# Side-chain swaps in a minibinder against pseudouridine synthase

The target was a pseudouridine synthase from Pseudomonadota.

Target sequence: MLILFNKPFNVLSQFTDKGNEGSDRQTLSDYIDVPRVYAAGRLDRDSEGLLLLTDDGKLQNRIASPKNKMPKTYWVQVEGIPDDAALNALGAGVTLKDGKTRPAKARRMEEPAGLWPRTPPVRFRKSVPDSWLELTITEGRNRQVRRMTAAVGHPTLRLIRYSVGKWSIDGLETGTYRSE

Starting binder sequence: SASAELEAALAAHMENDEAAEFRELYSNPDNIDQYMDLIDDLGYAYYIAEEFKELLRRMRRELQ

This is the structural model for those sequences.
């Protein structure tokens, strides 16, 4: 069984809150009532979009294992408007403290059509424009997209994972899930 | 206090494991510049990064 979940902002990618330090933190159990499934890979609490869940350990490993280099495509709202040099740097690889990132695909995009509002709304610096990027990566380092865009001078304001491999959030409303 | 405000910011923006690591590091004011470098490496939006850094600067002043 494979579950496609469009995870809202500020929801933990786990069914229980082991930390118990945040008073109003939501978990997967607030949204998914399917028993005995577990997340295949990670999606940060402050990220939105596609989280895959399964009861199949082989499928989980195929999706989540870094050696399989499963492509992940993100919609990224960033501070400022990256020029071609910034996009080329994202594509060629960015030197982070844990090493240069793998080649990626980076392009400008318009705000996604039909984009659901984030709760709470994204905050901006008052005089700084924002823009959207589509970024496809084949690795999953801690906060990698955020670290990459910040390193080229365009920190991430909102991060939505659109797709993992062949699966996407197409036709999937925020806070809802479907089986495949 | 600066430490209470920093705890609120950690709760608002970090995963539990990240926040715990941060708490261990900032208990020693000699490490404050190290924490500011770490904040820059985590890729936060500029306003969030500035919030953390200002709180760390205030903590350094209060601990000295």
């Amino acid at each position: 069984m494979l579950i496609l979940f469009n995870k809202p902002f500020n929801v933990l990618s786990q069914f229980t809150d082991k930390g118990n330090e945040g008073s109003d933190r939501q978990t997967l159990s607030d949204y998914i009532d399917v028993p005995r499934v577990y997340a295949a890979g990670r999606l940060d609490r402050d990220s939105e979009g596609l989280l895959l869940l399964t009861d199949d350990g082989k499928l989980q490993n195929r999706i989540a294992s870094p050696k399989n280099k499963m492509p992940k495509t993100y919609w990224v709202q960033v501070e400022g408007i990256p020029d071609d040099a910034a996009l080329n740097a994202l594509g060629a690889g960015v030197t982070l403290k844990d090493g240069k990132t793998r080649p990626a695909k980076a392009r400008r995009m318009e705000e996604p059509a039909g984009l659901w509002p984030r709760t709470p709304p994204v905050r901006f610096r008052k005089s700084v424009p924002d823009s959207w990027l589509e970024l496809t990566i084949t690795e999953g380092r801690n906060r990698q997209v955020r670290r990459m865009t910040a390193a080229v001078g365009h920190p991430t304001l909102r991060l939505i994972r659109y797709s993992v491999g062949k699966w996407s959030i197409d036709g999937l409303e925020t806070g809802t899930y479907r089986s495949e | 206090s600066a430490s209470a405000e920093l705890e609120a910011a950690l709760a608002a923006h970090m995963e539990n494991d990240e926040a715990a690591e941060f708490r261990e590091l900032y208990s020693n004011p000699d490490n404050i510049d190290q924490y500011m470098d770490l904040i820059d490496d985590l890729g936060y939006a500029y306003y969030i990064a500035e919030e953390f850094k200002e709180l760390l600067r205030r903590m350094r002043r209060e601990l000295q």

All structures and binding outcomes described here were computed, and none was measured.

## Helix 2 and the turn out of helix 3

The first trial made the swap Tyr44→Asp in the binder loop between helices 3 and 4, where the tyrosine lay against target Arg143. Predicted binding was severely impaired, and the starting design remained the running best. The variant had no reliable bound structure. Losing the ring's contact with the arginine may have been responsible, as may placing a charge in a partly enclosed site.

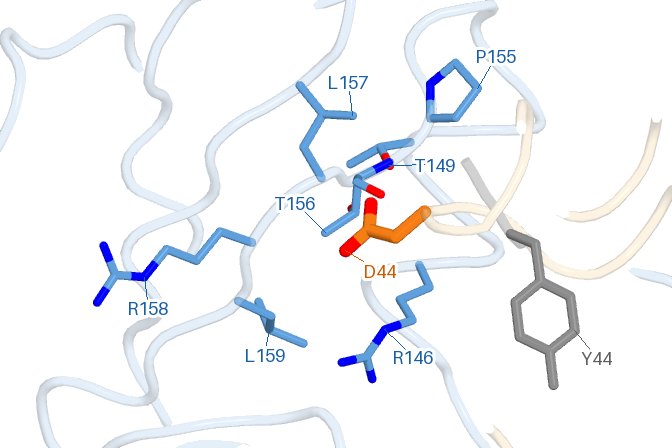
Tyr44→Asp laid onto the earlier pose, with the old side chain gray, the new one orange and target residues, including Arg146, Thr156 and Arg158, blue. The close-ups each come from a single predicted structure, whose polar contacts are dashed; some don't hold up in repeat predictions, and the text doesn't count them.

Asn16→Tyr, in binder helix 2, replaced a residue that rested on target Gly19 and hydrogen-bonded to target Arg25. Computed affinity stood about level with that of the running best, and the swap was not kept. Tyrosine retained the Gly19 contact but lost the hydrogen bond, while binder Glu15 settled against target Arg45. These small changes may have offset one another.

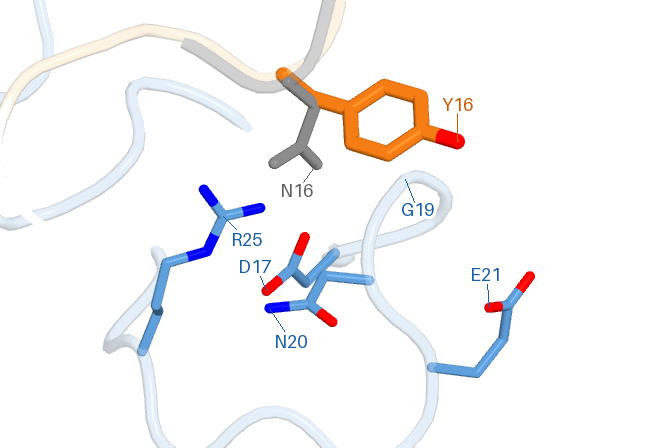
Asn16→Tyr beside target Asp17, Gly19 and Arg25.

Gly43→Glu altered a binder loop residue that grazed target Arg143, Arg146, Arg147, Ala150 and Thr156. The swap seemed to diminish modelled affinity greatly and was discarded. The binder could no longer be placed with confidence. Although the nearby arginines might appear to invite an acid, the site probably lacked room for one, or required a backbone shape that glycine adopts most easily.

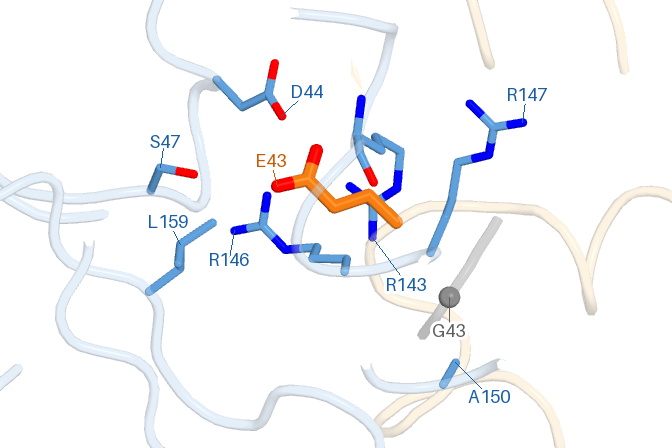
Gly43→Glu laid onto the earlier pose, among target Arg143, Arg146, Arg147 and Ala150.

Asp41→Lys reversed a charge in binder helix 3. The aspartate touched target Lys97 and held target Arg147 through a salt bridge and a backbone hydrogen bond. The swap was predicted to be highly detrimental to binding and was dropped. No dependable complex emerged, plausibly because lysine both removed the salt bridge and brought a positive charge between basic target residues.

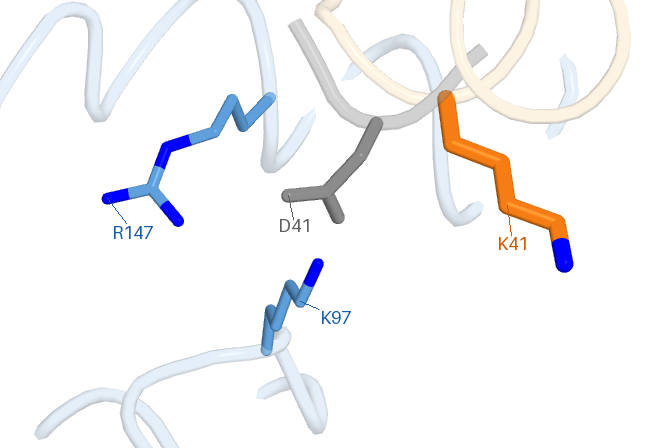
Asp41→Lys with target Lys97 and Arg147.

Asp41→Asn replaced the same aspartate, the partner of target Lys97 and Arg147, with a neutral residue of similar shape. Expected affinity fell far below that of the running best, so aspartate stayed. Again the binding geometry was uncertain. Together, the lysine and asparagine variants suggested that this position needed the negative charge itself.

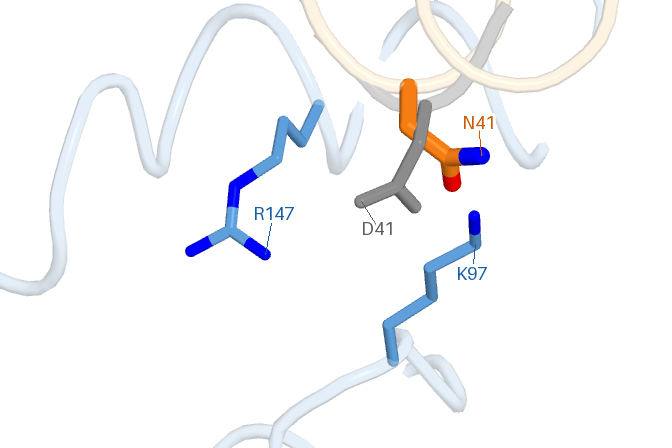
Asp41→Asn with target Lys97 and Arg147.

## The starts of helices 4 and 2

Tyr46→Ser changed binder helix 4. The tyrosine lay against target Glu79, Arg125 and Pro155 and hydrogen-bonded to the backbone of target Gly153, while its own backbone bonded to Glu79. In the prediction, the swap rendered the binder much stickier toward the target, and this variant became the running best. Serine kept the backbone bond and added a side-chain hydrogen bond to Glu79, giving up the ring's contacts. A small hydroxyl-bearing residue apparently suited this carboxylate better, and the ring may have hindered close seating despite all that it touched.

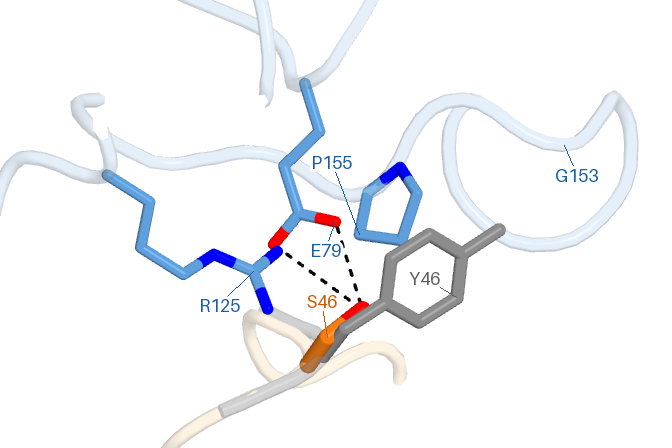
Tyr46→Ser with target Glu79, Arg125, Gly153 and Pro155.

Asn16→Asp was made on this new background, in which the binder's asparagine hydrogen-bonded to target Asp17 and Arg25. Predicted binding was improved, and the swap was carried forward alongside Ser46. Aspartate formed a salt bridge with Arg25, which probably outweighed repulsion from nearby Asp17. Elsewhere, binder Glu50 gained a salt bridge to target Arg125, and binder Ala12 lost a backbone hydrogen bond to target Arg45.

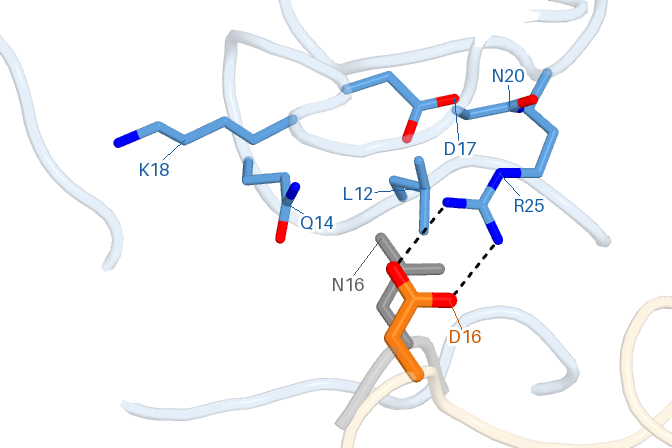
Asn16→Asp near target Asp17, Lys18 and Arg25.

## Helix 2 and the bodies of helices 3 and 4

Gln34→Lys put a positive charge at a position in binder helix 3 that had no lasting contact with the target. Modelled affinity stood roughly level with that of the running best, and glutamine was retained. Lysine found no steady partner either. The salt bridge between binder Glu50 and target Arg125 disappeared without evident cost, suggesting that it contributed little.

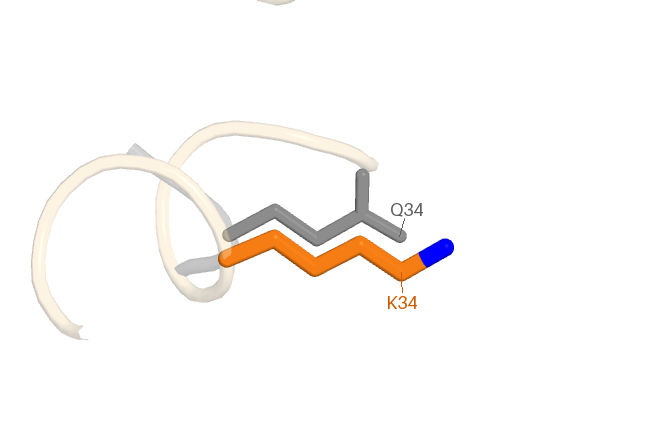
Gln34→Lys, with no target residue near enough to be drawn.

Asp16→Trp replaced the binder aspartate that paired with target Arg25 and sat close to target Asp17. The swap appeared to diminish computed affinity and was set aside. Tryptophan made no persistent target contact, although binder Glu15 came to rest on target Arg45. Loss of the salt bridge was the likeliest cause, since bulk alone had been tolerated when tyrosine replaced asparagine here.

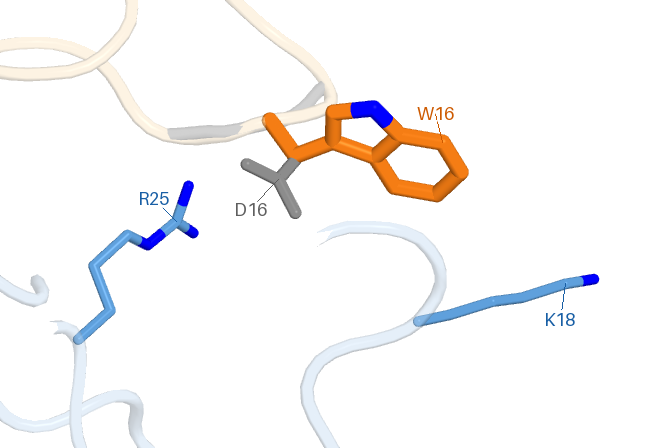
Asp16→Trp with target Lys18 and Arg25.

Tyr35→Ala removed from binder helix 3 a ring that had no consistent partner on the target. The swap was predicted to be beneficial for binding, and it joined Ser46 and Asp16 in the running best. Alanine had no such partner either, so the contacts did not explain the gain. An indirect effect, perhaps from alanine's preference for helices, was possible.

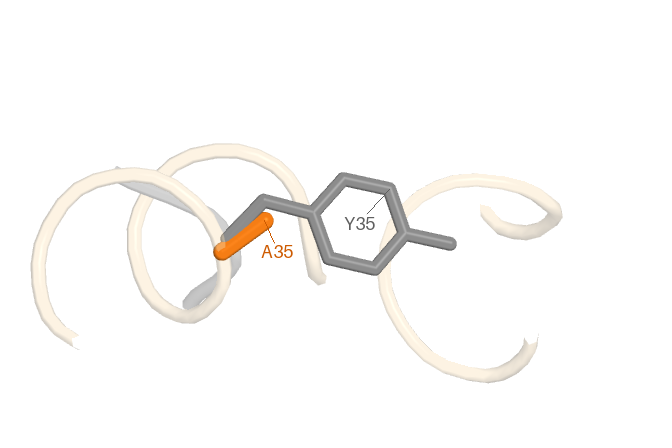
Tyr35→Ala, with no target residue close enough to show.

Glu54→Ala removed a charge from binder helix 4, at another position without steady target contact. Expected affinity stayed about level, and the running best was unchanged. Alanine likewise did not engage the target, so this side chain probably mattered little to recognition.

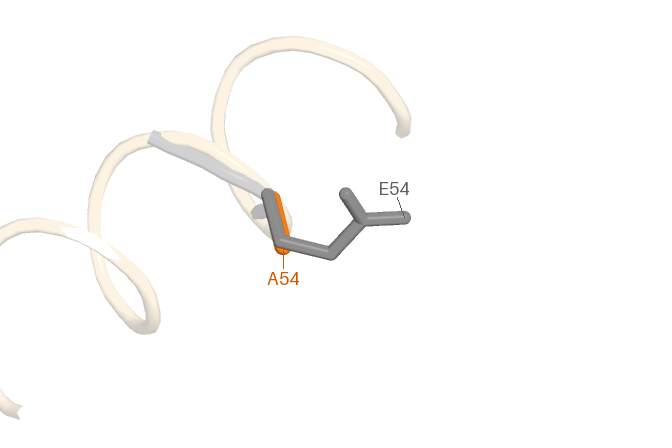
Glu54→Ala, with no target residue within drawing distance.

## Contacts with target Asn142 and Arg143

Leu42→Ala shortened a residue in binder helix 3 that leaned on target Arg143 and hydrogen-bonded to it through the backbone. As modelled, the swap left the binder about as sticky toward the target as before, and it was not adopted. Alanine preserved the backbone bond but not the side-chain contact, and binder Asp41 lost its backbone bond to target Arg147. The leucine side chain therefore seemed largely dispensable.

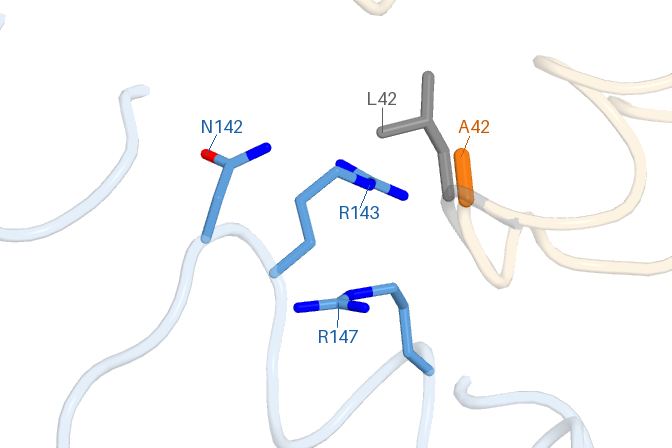
Leu42→Ala with target Asn142, Arg143 and Arg147.

Glu18→Asp shortened an acid in binder helix 2 that hydrogen-bonded to target Asn142. Predicted binding was essentially unchanged, and glutamate stayed. Aspartate also bonded to Asn142, which suggested that either length could bring a carboxylate within reach.

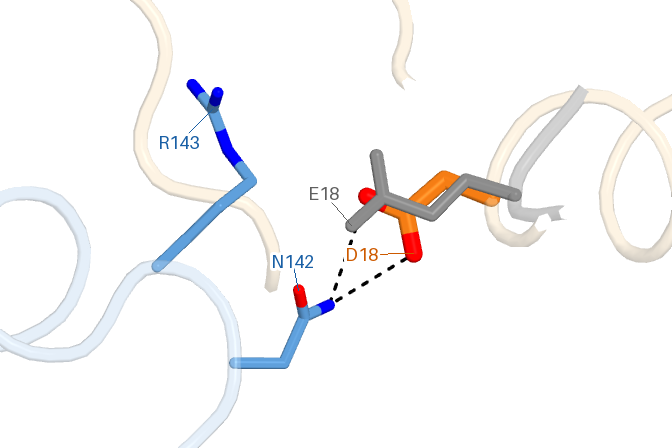
Glu18→Asp with target Asn142 and Arg143.

## The loop before helix 4 and the end of helix 1

Ala45→Leu enlarged a binder loop residue in light contact with target Glu79, Pro155, Thr156 and Leu157. Computed affinity stood far below that of the running best, and the swap was rejected. No trustworthy bound arrangement was obtained. The alanine probably occupied a shallow space in which leucine would have pushed the loop away from the target.

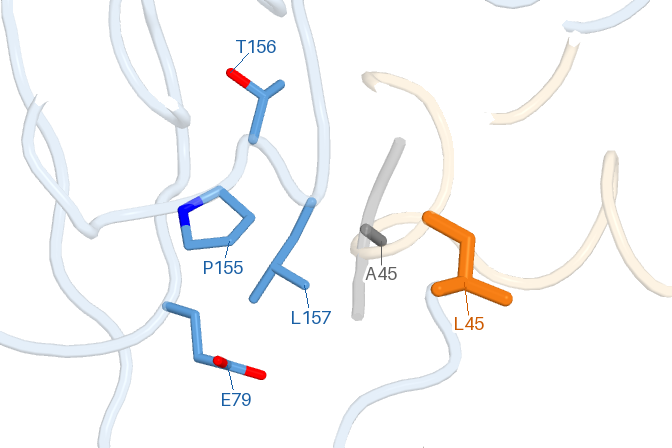
Ala45→Leu with target Glu79, Pro155, Thr156 and Leu157.

His13→Glu placed an acid in binder helix 1, where histidine brushed target Arg45 and Asp46. The swap seemed to diminish predicted affinity sharply, and histidine was kept. The complex was too uncertain for new contacts to be assigned. One possible cause was an excess of negative charge, because binder Glu15 already lay close to target Asp44 and Asp46.

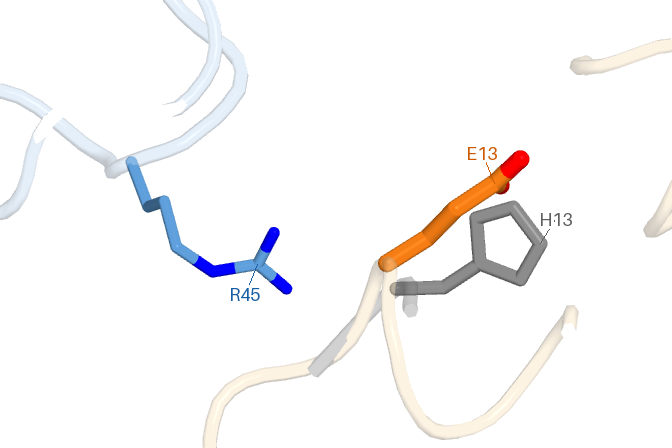
His13→Glu with target Arg45.

## The interface as a whole

The best design overall was Asn16→Asp/Tyr35→Ala/Tyr46→Ser. Its interface was modelled with confidence, and it was predicted to bind far better than the starting design.

Final binder sequence: SASAELEAALAAHMEDDEAAEFRELYSNPDNIDQAMDLIDDLGYASYIAEEFKELLRRMRRELQ

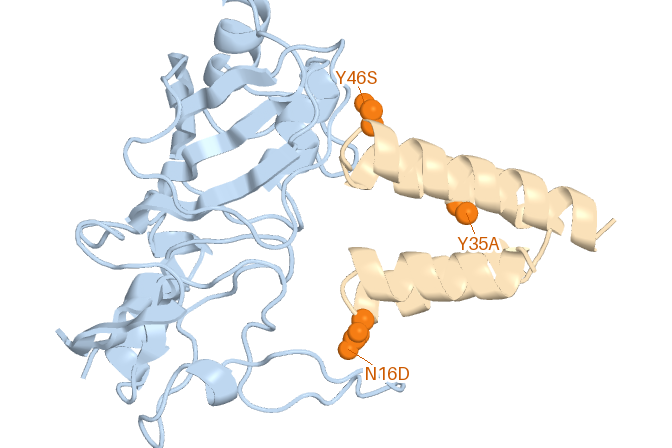
The final complex, with the target pale blue, the binder pale orange and the side chains that differ from the start as orange spheres.

The predictions favored acids placed directly against the target's basic residues. Binder Asp16 paired with target Arg25, while binder Asp41, in the final complex, formed a salt bridge with target Lys97 and a backbone hydrogen bond with target Arg147. In and beside the adjoining binder loop, they favored small residues at Gly43 and Ala45, the ring of Tyr44 against target Arg143, and the short hydroxyl side chain of Ser46 at target Glu79. They also preferred alanine to tyrosine at binder position 35, for reasons the contacts did not reveal.

The binder's Ala11, Met14 and Glu15 hydrogen-bonded to target Arg45, its Glu15 also paired with target Arg42, and its Tyr47 lay against target Arg123, but none of these positions was varied. Binder positions 18, 34, 42 and 54 tolerated the swaps tried.

The predictions argued against neutralizing or reversing the charge of binder Asp41, enlarging Gly43 or Ala45, and exchanging Asp16 or Ser46 for a bulky aromatic residue. They also disfavored the acids tried at binder positions 13, 43 and 44, each of which lay near a target arginine. On this surface, a neighboring positive charge was not sufficient reason to introduce a carboxylate.